# Side-chain mutations in a minibinder against CysO

A tyrosine on a strand of the bacterial sulfur carrier protein CysO marked the site studied here, which also included hydrophobic strand residues and an acidic loop. A helical minibinder of 93 residues covered it, mainly with helices 1 and 2.

Target sequence: MSATLRLPAVLARAAGGTTVHEVRGATVGEVVAEVAGRFPELGTRLRDARGEPYPYVMFYLDDEDIRFQQGFATPVPDGAEIVVVPAIAGG

Starting binder: MKVTKEDKRRIARFHIKLADEELIAASALTIIIYHVMKGTGADEIARLGTIVFENLNEEDRKEFIKVVKAMIKMTDKKEIRKALREVVKKFEN

Predicted structure:
């Protein structure tokens, strides 16, 4: 079993137009890296060139902000859902 | 007062809902949450709180106020707590 990545419609355009993706990774950062490998344009929206999270892109793991946990190092349980919420009003 | 798991989920669920429905409000709320957690940007919090409120319907405005009250519990920084309380005062009622 793996996890689910849910994207708002605005990011889904960079991920083949699909809002829900089956993903794999032991941590949130590994999940982001896996999906960035599949969809490089999406990857540039989720993390910077160094692999660091953007300050204005939120990641919720089962409705809990990963910044209350271990950030990209936060473990991802089997069957978990990760939701991405960006700040996109400025571009 | 301490932020609870229920408080964190209220914030998350509201934010996720807005990301699908009110993109301007969702984006402003993203930045507010960042500043609350970093302990910076009190003036930005006040400005962005107005942007969120103005882009919400009446029902969501009431939920936003509850979300802001939960965010006050997320920080020990007096300046940030003050900014969040001013948002509540300005828009509650």

None of these binders was made or assayed, and all structures and binding effects were computed. Each step was compared with the incumbent, the best design up to that point.

## 1. Arg9 and His15

The binder received glycine in place of Arg9 and isoleucine in place of His15, both on helix 1. Arg9 had touched target Asp63 and formed a salt bridge with Glu64, while His15 had contacted target Met58, Tyr60 and Val85 and hydrogen-bonded to the tyrosine. Predicted affinity decreased. Gly9 only grazed Asp63, and Ile15 lost Met58 and the hydrogen bond. Either mutation could have been responsible.

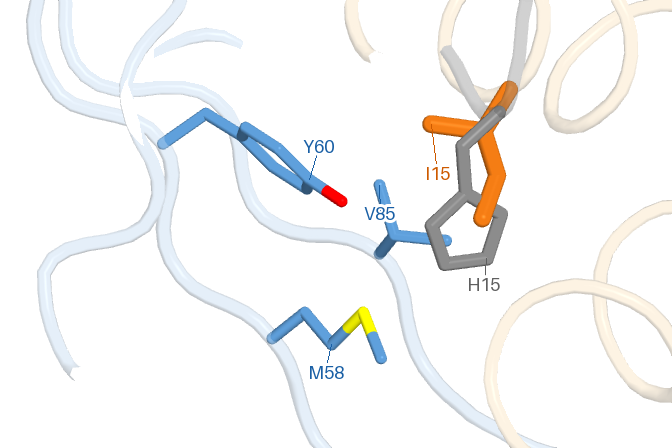
Isoleucine (orange) in place of His15 (gray), with target Met58, Tyr60 and Val85 (blue). The close-ups each come from a single predicted structure, whose polar contacts are dashed; the text counts only contacts that most of the models share.

## 2. Arg9

Asparagine in place of binder Arg9 again altered the partner of target Asp63 and Glu64. Predicted affinity held steady, and the incumbent stayed. Asn9 scarcely reached Asp63 and made no salt bridge, suggesting that the bridge was dispensable and that step 1 had suffered from losing histidine or introducing helix-destabilizing glycine.

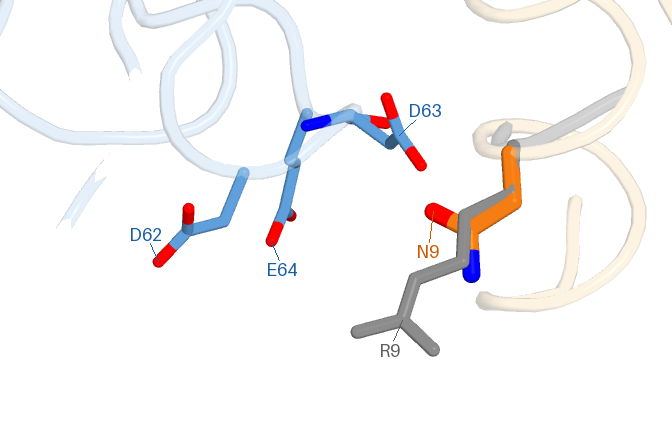
Asparagine in place of Arg9, with target Asp62, Asp63 and Glu64.

## 3. Ile31 and Met74

This step put lysine in place of binder Ile31 (helix 2), which lay against target Tyr56 and Ala87, and leucine in place of binder Met74 (helix 4), which met target Phe68. The pair came out level in the prediction and was not kept. All these contacts persisted, probably because lysine's hydrocarbon stem and leucine supplied comparable nonpolar surface.

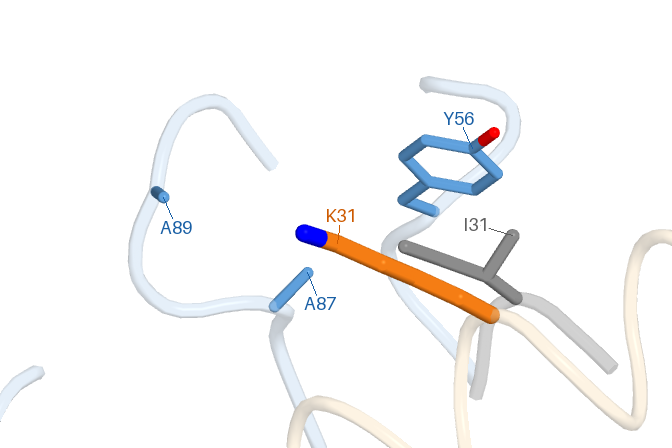
Lysine in place of Ile31, with target Tyr56, Ala87 and Ala89.

## 4. Ile33

Helix 2 took phenylalanine in place of Ile33, a neighbor of target Met58. Predicted binding was essentially unchanged, so isoleucine remained. The ring kept Met58 and also reached target Asp65 and Phe68, but the wider contact apparently added little.

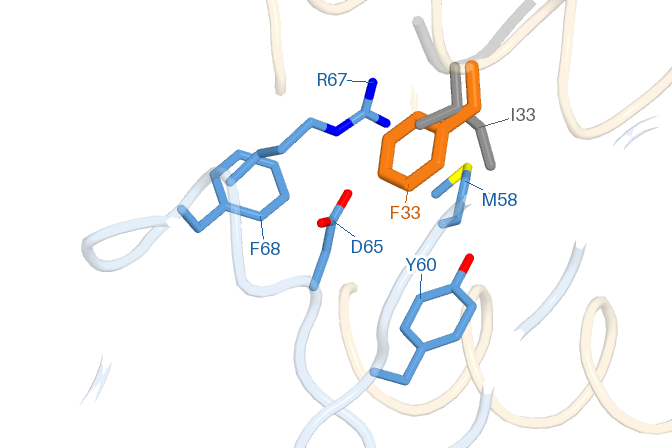
Phenylalanine in place of Ile33, with target Met58, Asp65 and Phe68.

## 5. Thr30

Tryptophan in place of Thr30 enlarged a helix 2 residue seated against target Tyr56, Met58 and Ala87. The mutation was predicted to impair binding. Trp30 retained those partners and hydrogen-bonded to the Tyr56 backbone, but binder Ser27 lost target Ala87 and binder Ile31 lost target Tyr56. The bulky ring may have propped the surfaces apart.

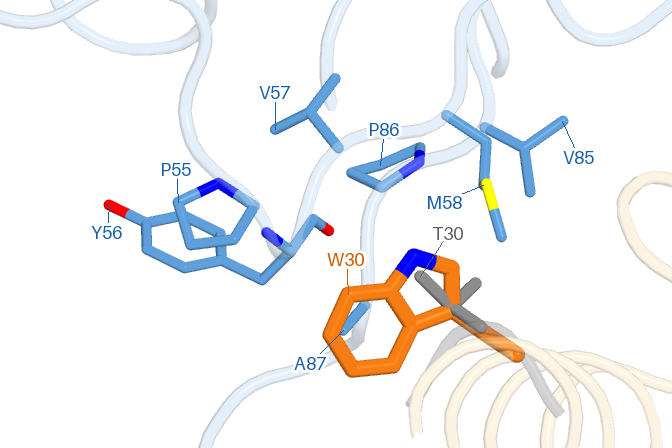
Tryptophan in place of Thr30, with target Tyr56, Met58 and Ala87.

## 6. Tyr34

Further along helix 2 came glutamine in place of Tyr34, which had rested on target Pro55 and Tyr56. The variant roughly tied in the prediction and was set aside. Gln34 still touched Tyr56 and hydrogen-bonded to the Pro55 backbone, perhaps compensating for the missing ring.

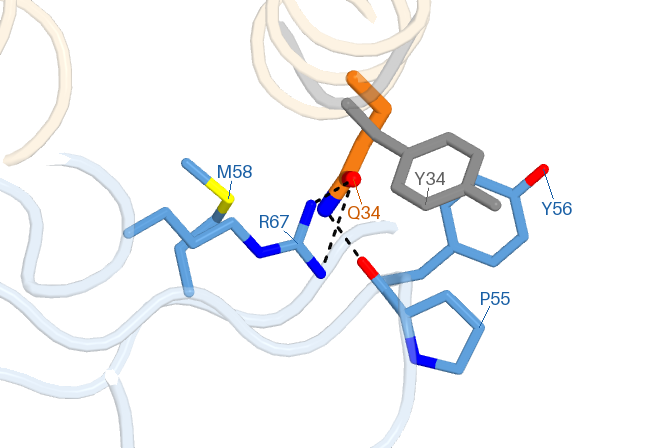
Glutamine in place of Tyr34, with target Pro55 and Tyr56.

## 7. Met1

Asparagine in place of Met1 changed the binder's N-terminal loop residue, which had no stable contact with CysO. Predicted affinity increased, and the variant became the incumbent. Asn1 made no lasting contact either, so the interface did not explain the gain.

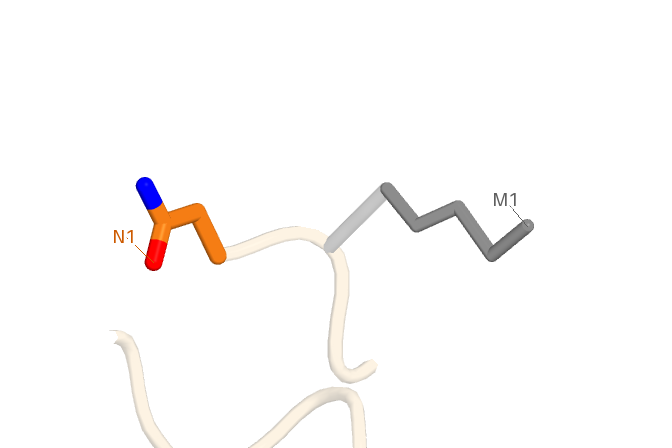
Asparagine in place of Met1, with the old binder overlaid on the new pose and no target residue nearby.

## 8. Ala19

Helix 1 received serine in place of Ala19, next to target Val85. The effect on predicted binding was neutral, and alanine was retained. Ser19 still met Val85, presumably because it was similarly small, although binder Leu23 lost touch with target Val10.

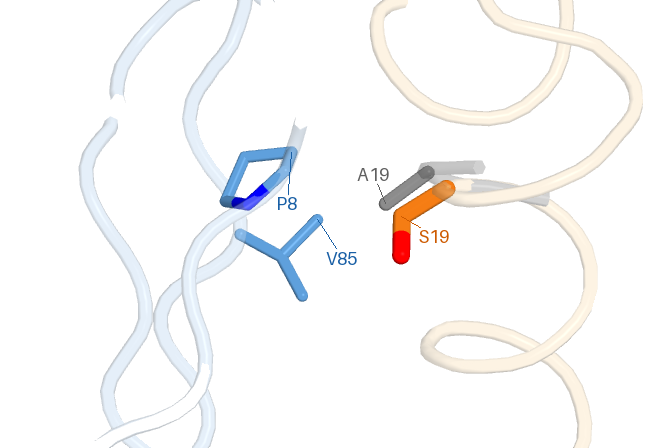
Serine in place of Ala19, with target Pro8 and Val85.

## 9. Lys8 and Asp20

Glutamine in place of Lys8 was combined with lysine in place of Asp20 on helix 1. Lys8 had leaned on target Phe68, and Asp20 had brushed target Pro8 and Ala9. Predicted affinity hardly moved, and neither was kept. Gln8 preserved the Phe68 contact, while Lys20 placed a positive charge near target Arg6. Binder Thr30 gained target Pro86 and binder Leu23 lost target Val10, so small effects may have cancelled.

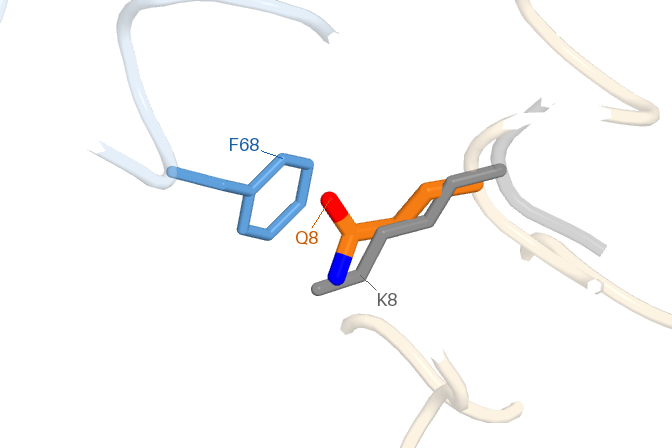
Glutamine in place of Lys8, with target Phe68.

## 10. Leu23

Glutamate in place of Leu23 put a charge on helix 2 where leucine had contacted target Val10 and Ile88. The variant came out ahead in the prediction and was carried forward. Glu23 touched only Ile88, while binder Thr30 gained target Pro86. With no new salt bridge, a subtle reseating of the helix was one possible cause.

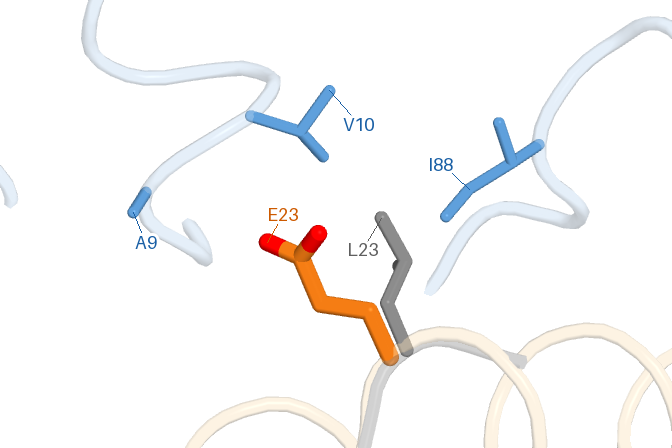
Glutamate in place of Leu23, with target Ala9, Val10 and Ile88.

## 11. Leu48 and Ala70

The binder next carried histidine in place of Leu48 (helix 3) and leucine in place of Ala70 (helix 4), at positions without persistent target contact. Together they were predicted to improve binding, and both were adopted. Neither new residue engaged CysO, but binder Lys5 and Arg9 regained salt bridges to target Glu64, and binder Arg13 settled against target Asp63. An indirect effect through helix packing was plausible, though it could not be assigned to either mutation.

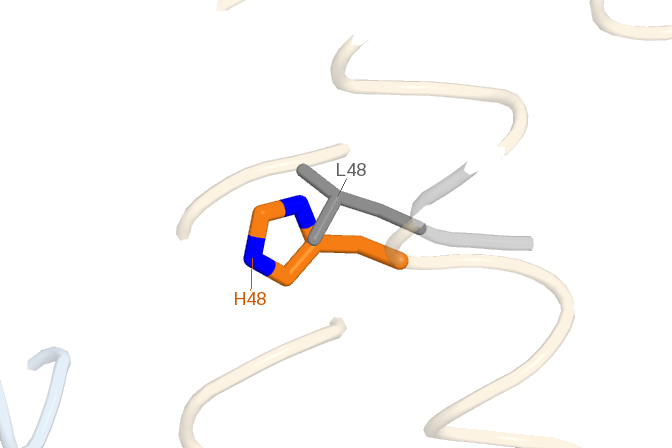
Histidine in place of Leu48, with no target residue close enough to show.

## 12. Glu23 and Thr30

Helix 2 took phenylalanine in place of Glu23 and methionine in place of Thr30. Glu23 had touched target Ile88; Thr30 had contacted target Tyr56, Met58, Pro86 and Ala87 and by now hydrogen-bonded to the Val85 backbone. Predicted affinity decreased sharply. Phe23 added target Val10 and Pro86, but Met30 lost Pro86 and the hydrogen bond, and binder His35 parted from target Tyr56. As in step 5, a larger residue 30 may have fitted poorly, although Phe23 could have contributed.

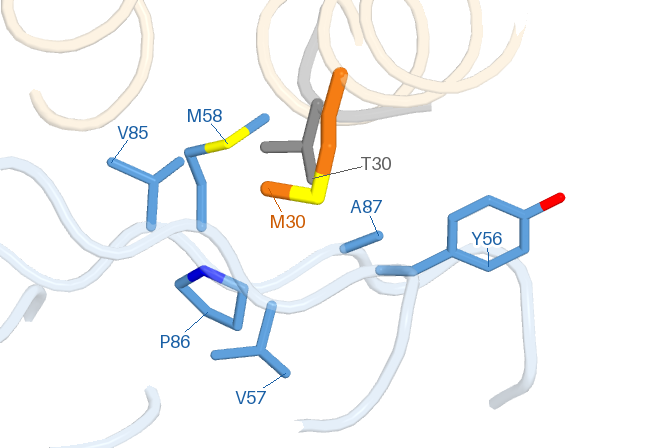
Methionine in place of Thr30, with target Tyr56, Met58, Val85, Pro86 and Ala87.

## 13. Ser27

Isoleucine in place of Ser27 altered a helix 2 residue that touched target Ala87 and Ile88 and hydrogen-bonded to the Ile88 backbone. This design came out far behind in the prediction. Ile27 additionally reached target Ala89 but lost the hydrogen bond. Binder Thr30 also lost its bond to target Val85, and binder Ile31 and His35 left target Tyr56, suggesting that the branched side chain displaced the helix.

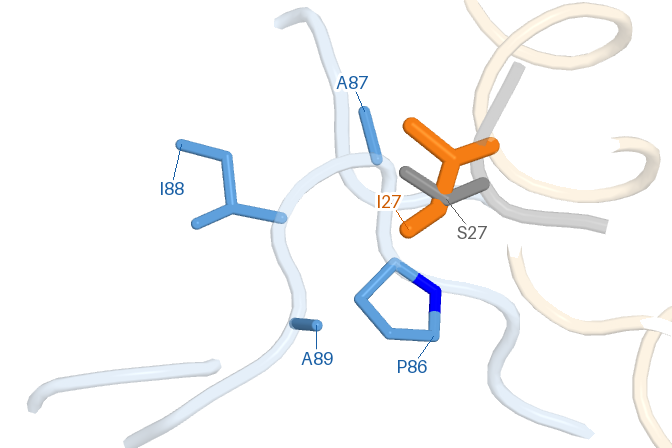
Isoleucine in place of Ser27, with target Ala87, Ile88 and Ala89.

## 14. Ile33

Methionine in place of Ile33 varied the helix 2 contact with target Met58. The prediction showed no appreciable change in binding, and the incumbent stood. Met33 kept the same partner, so this position appeared to tolerate several hydrophobic shapes.

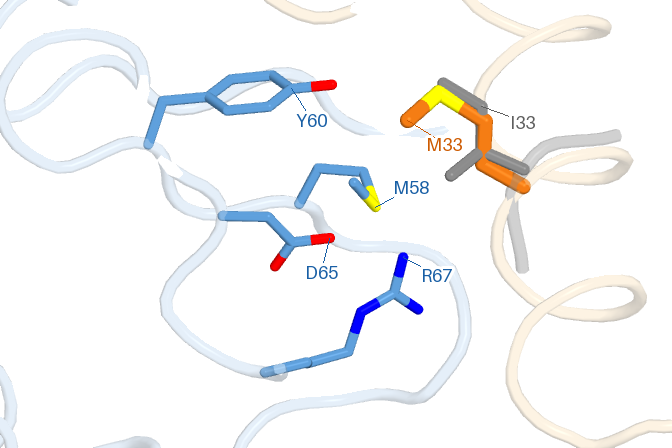
Methionine in place of Ile33, with target Met58, Tyr60, Asp65 and Arg67.

## 15. Lys5

Helix 1 received leucine in place of Lys5, which had formed a salt bridge with target Glu64. Predicted affinity stayed about the same, and lysine remained. Leu5 rested against Glu64, and binder Arg9 gained contact with target Asp63. The bridge was probably worth little, as is common when water competes for the charges.

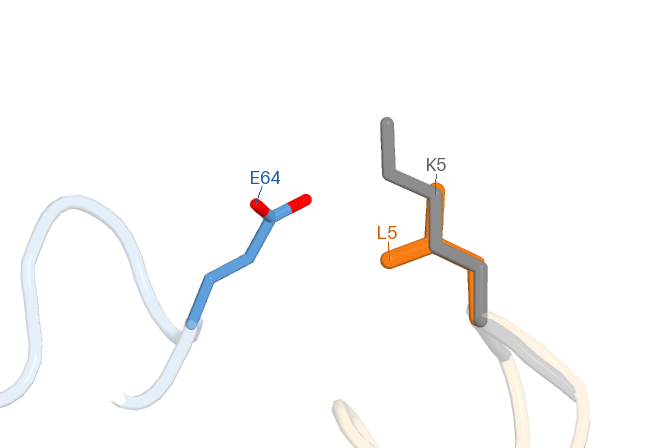
Leucine in place of Lys5, with target Glu64.

## 16. His15

Methionine in place of His15 changed the helix 1 residue that contacted target Met58, Tyr60 and Val85 and hydrogen-bonded to Tyr60. It was predicted to impair binding severely. Like isoleucine in step 1, Met15 lost Met58 and the hydrogen bond. Binder Thr30 also lost target Val85 and Pro86, and binder His35 lost target Tyr56. Histidine's polar ring therefore seemed to help position both helices.

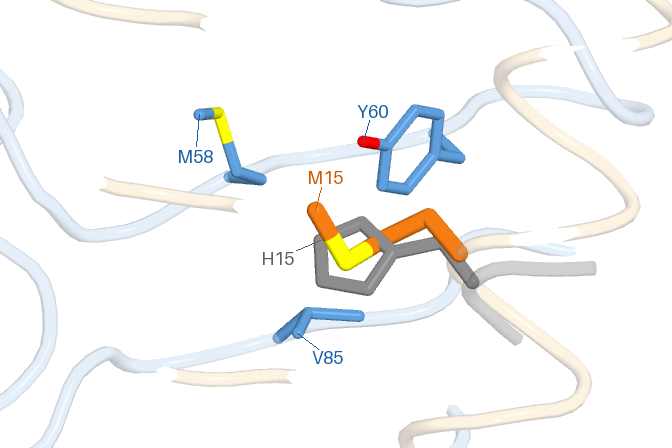
Methionine in place of His15, with target Met58, Tyr60 and Val85.

## The final design and the preferences of CysO

The best design was that of step 11, which came out far ahead of the start in the prediction and had a confidently modelled interface. It carried Asn1, Glu23, His48 and Leu70, of which only Glu23 steadily touched the target.

Final binder: NKVTKEDKRRIARFHIKLADEEEIAASALTIIIYHVMKGTGADEIARHGTIVFENLNEEDRKEFIKVVKLMIKMTDKKEIRKALREVVKKFEN

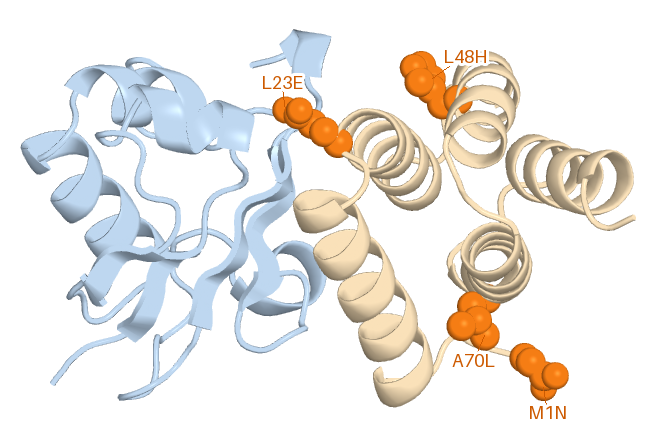
The final complex, with CysO in pale blue, the binder in pale orange and side chains differing from the start as orange spheres.

The predictions favored a binder anchored by compact residues that both pack and hydrogen-bond: histidine at 15 against target Tyr60, serine at 27 against the target Ile88 backbone, and threonine at 30 against the target Val85 backbone. Every variant with a bulkier or more hydrophobic residue at these positions fell behind in the prediction, even when it made new contacts, so these were the mutations to avoid.

Around these anchors, the predictions accepted varied side chains with some nonpolar surface at binder positions 8, 31, 33, 34 and 74, and either alanine or serine at 19. They preferred glutamate to leucine at 23, and depended little on either single salt bridge to target Glu64. They also favored Asn1 and the His48 and Leu70 pair, indicating that binder residues outside the interface could matter too.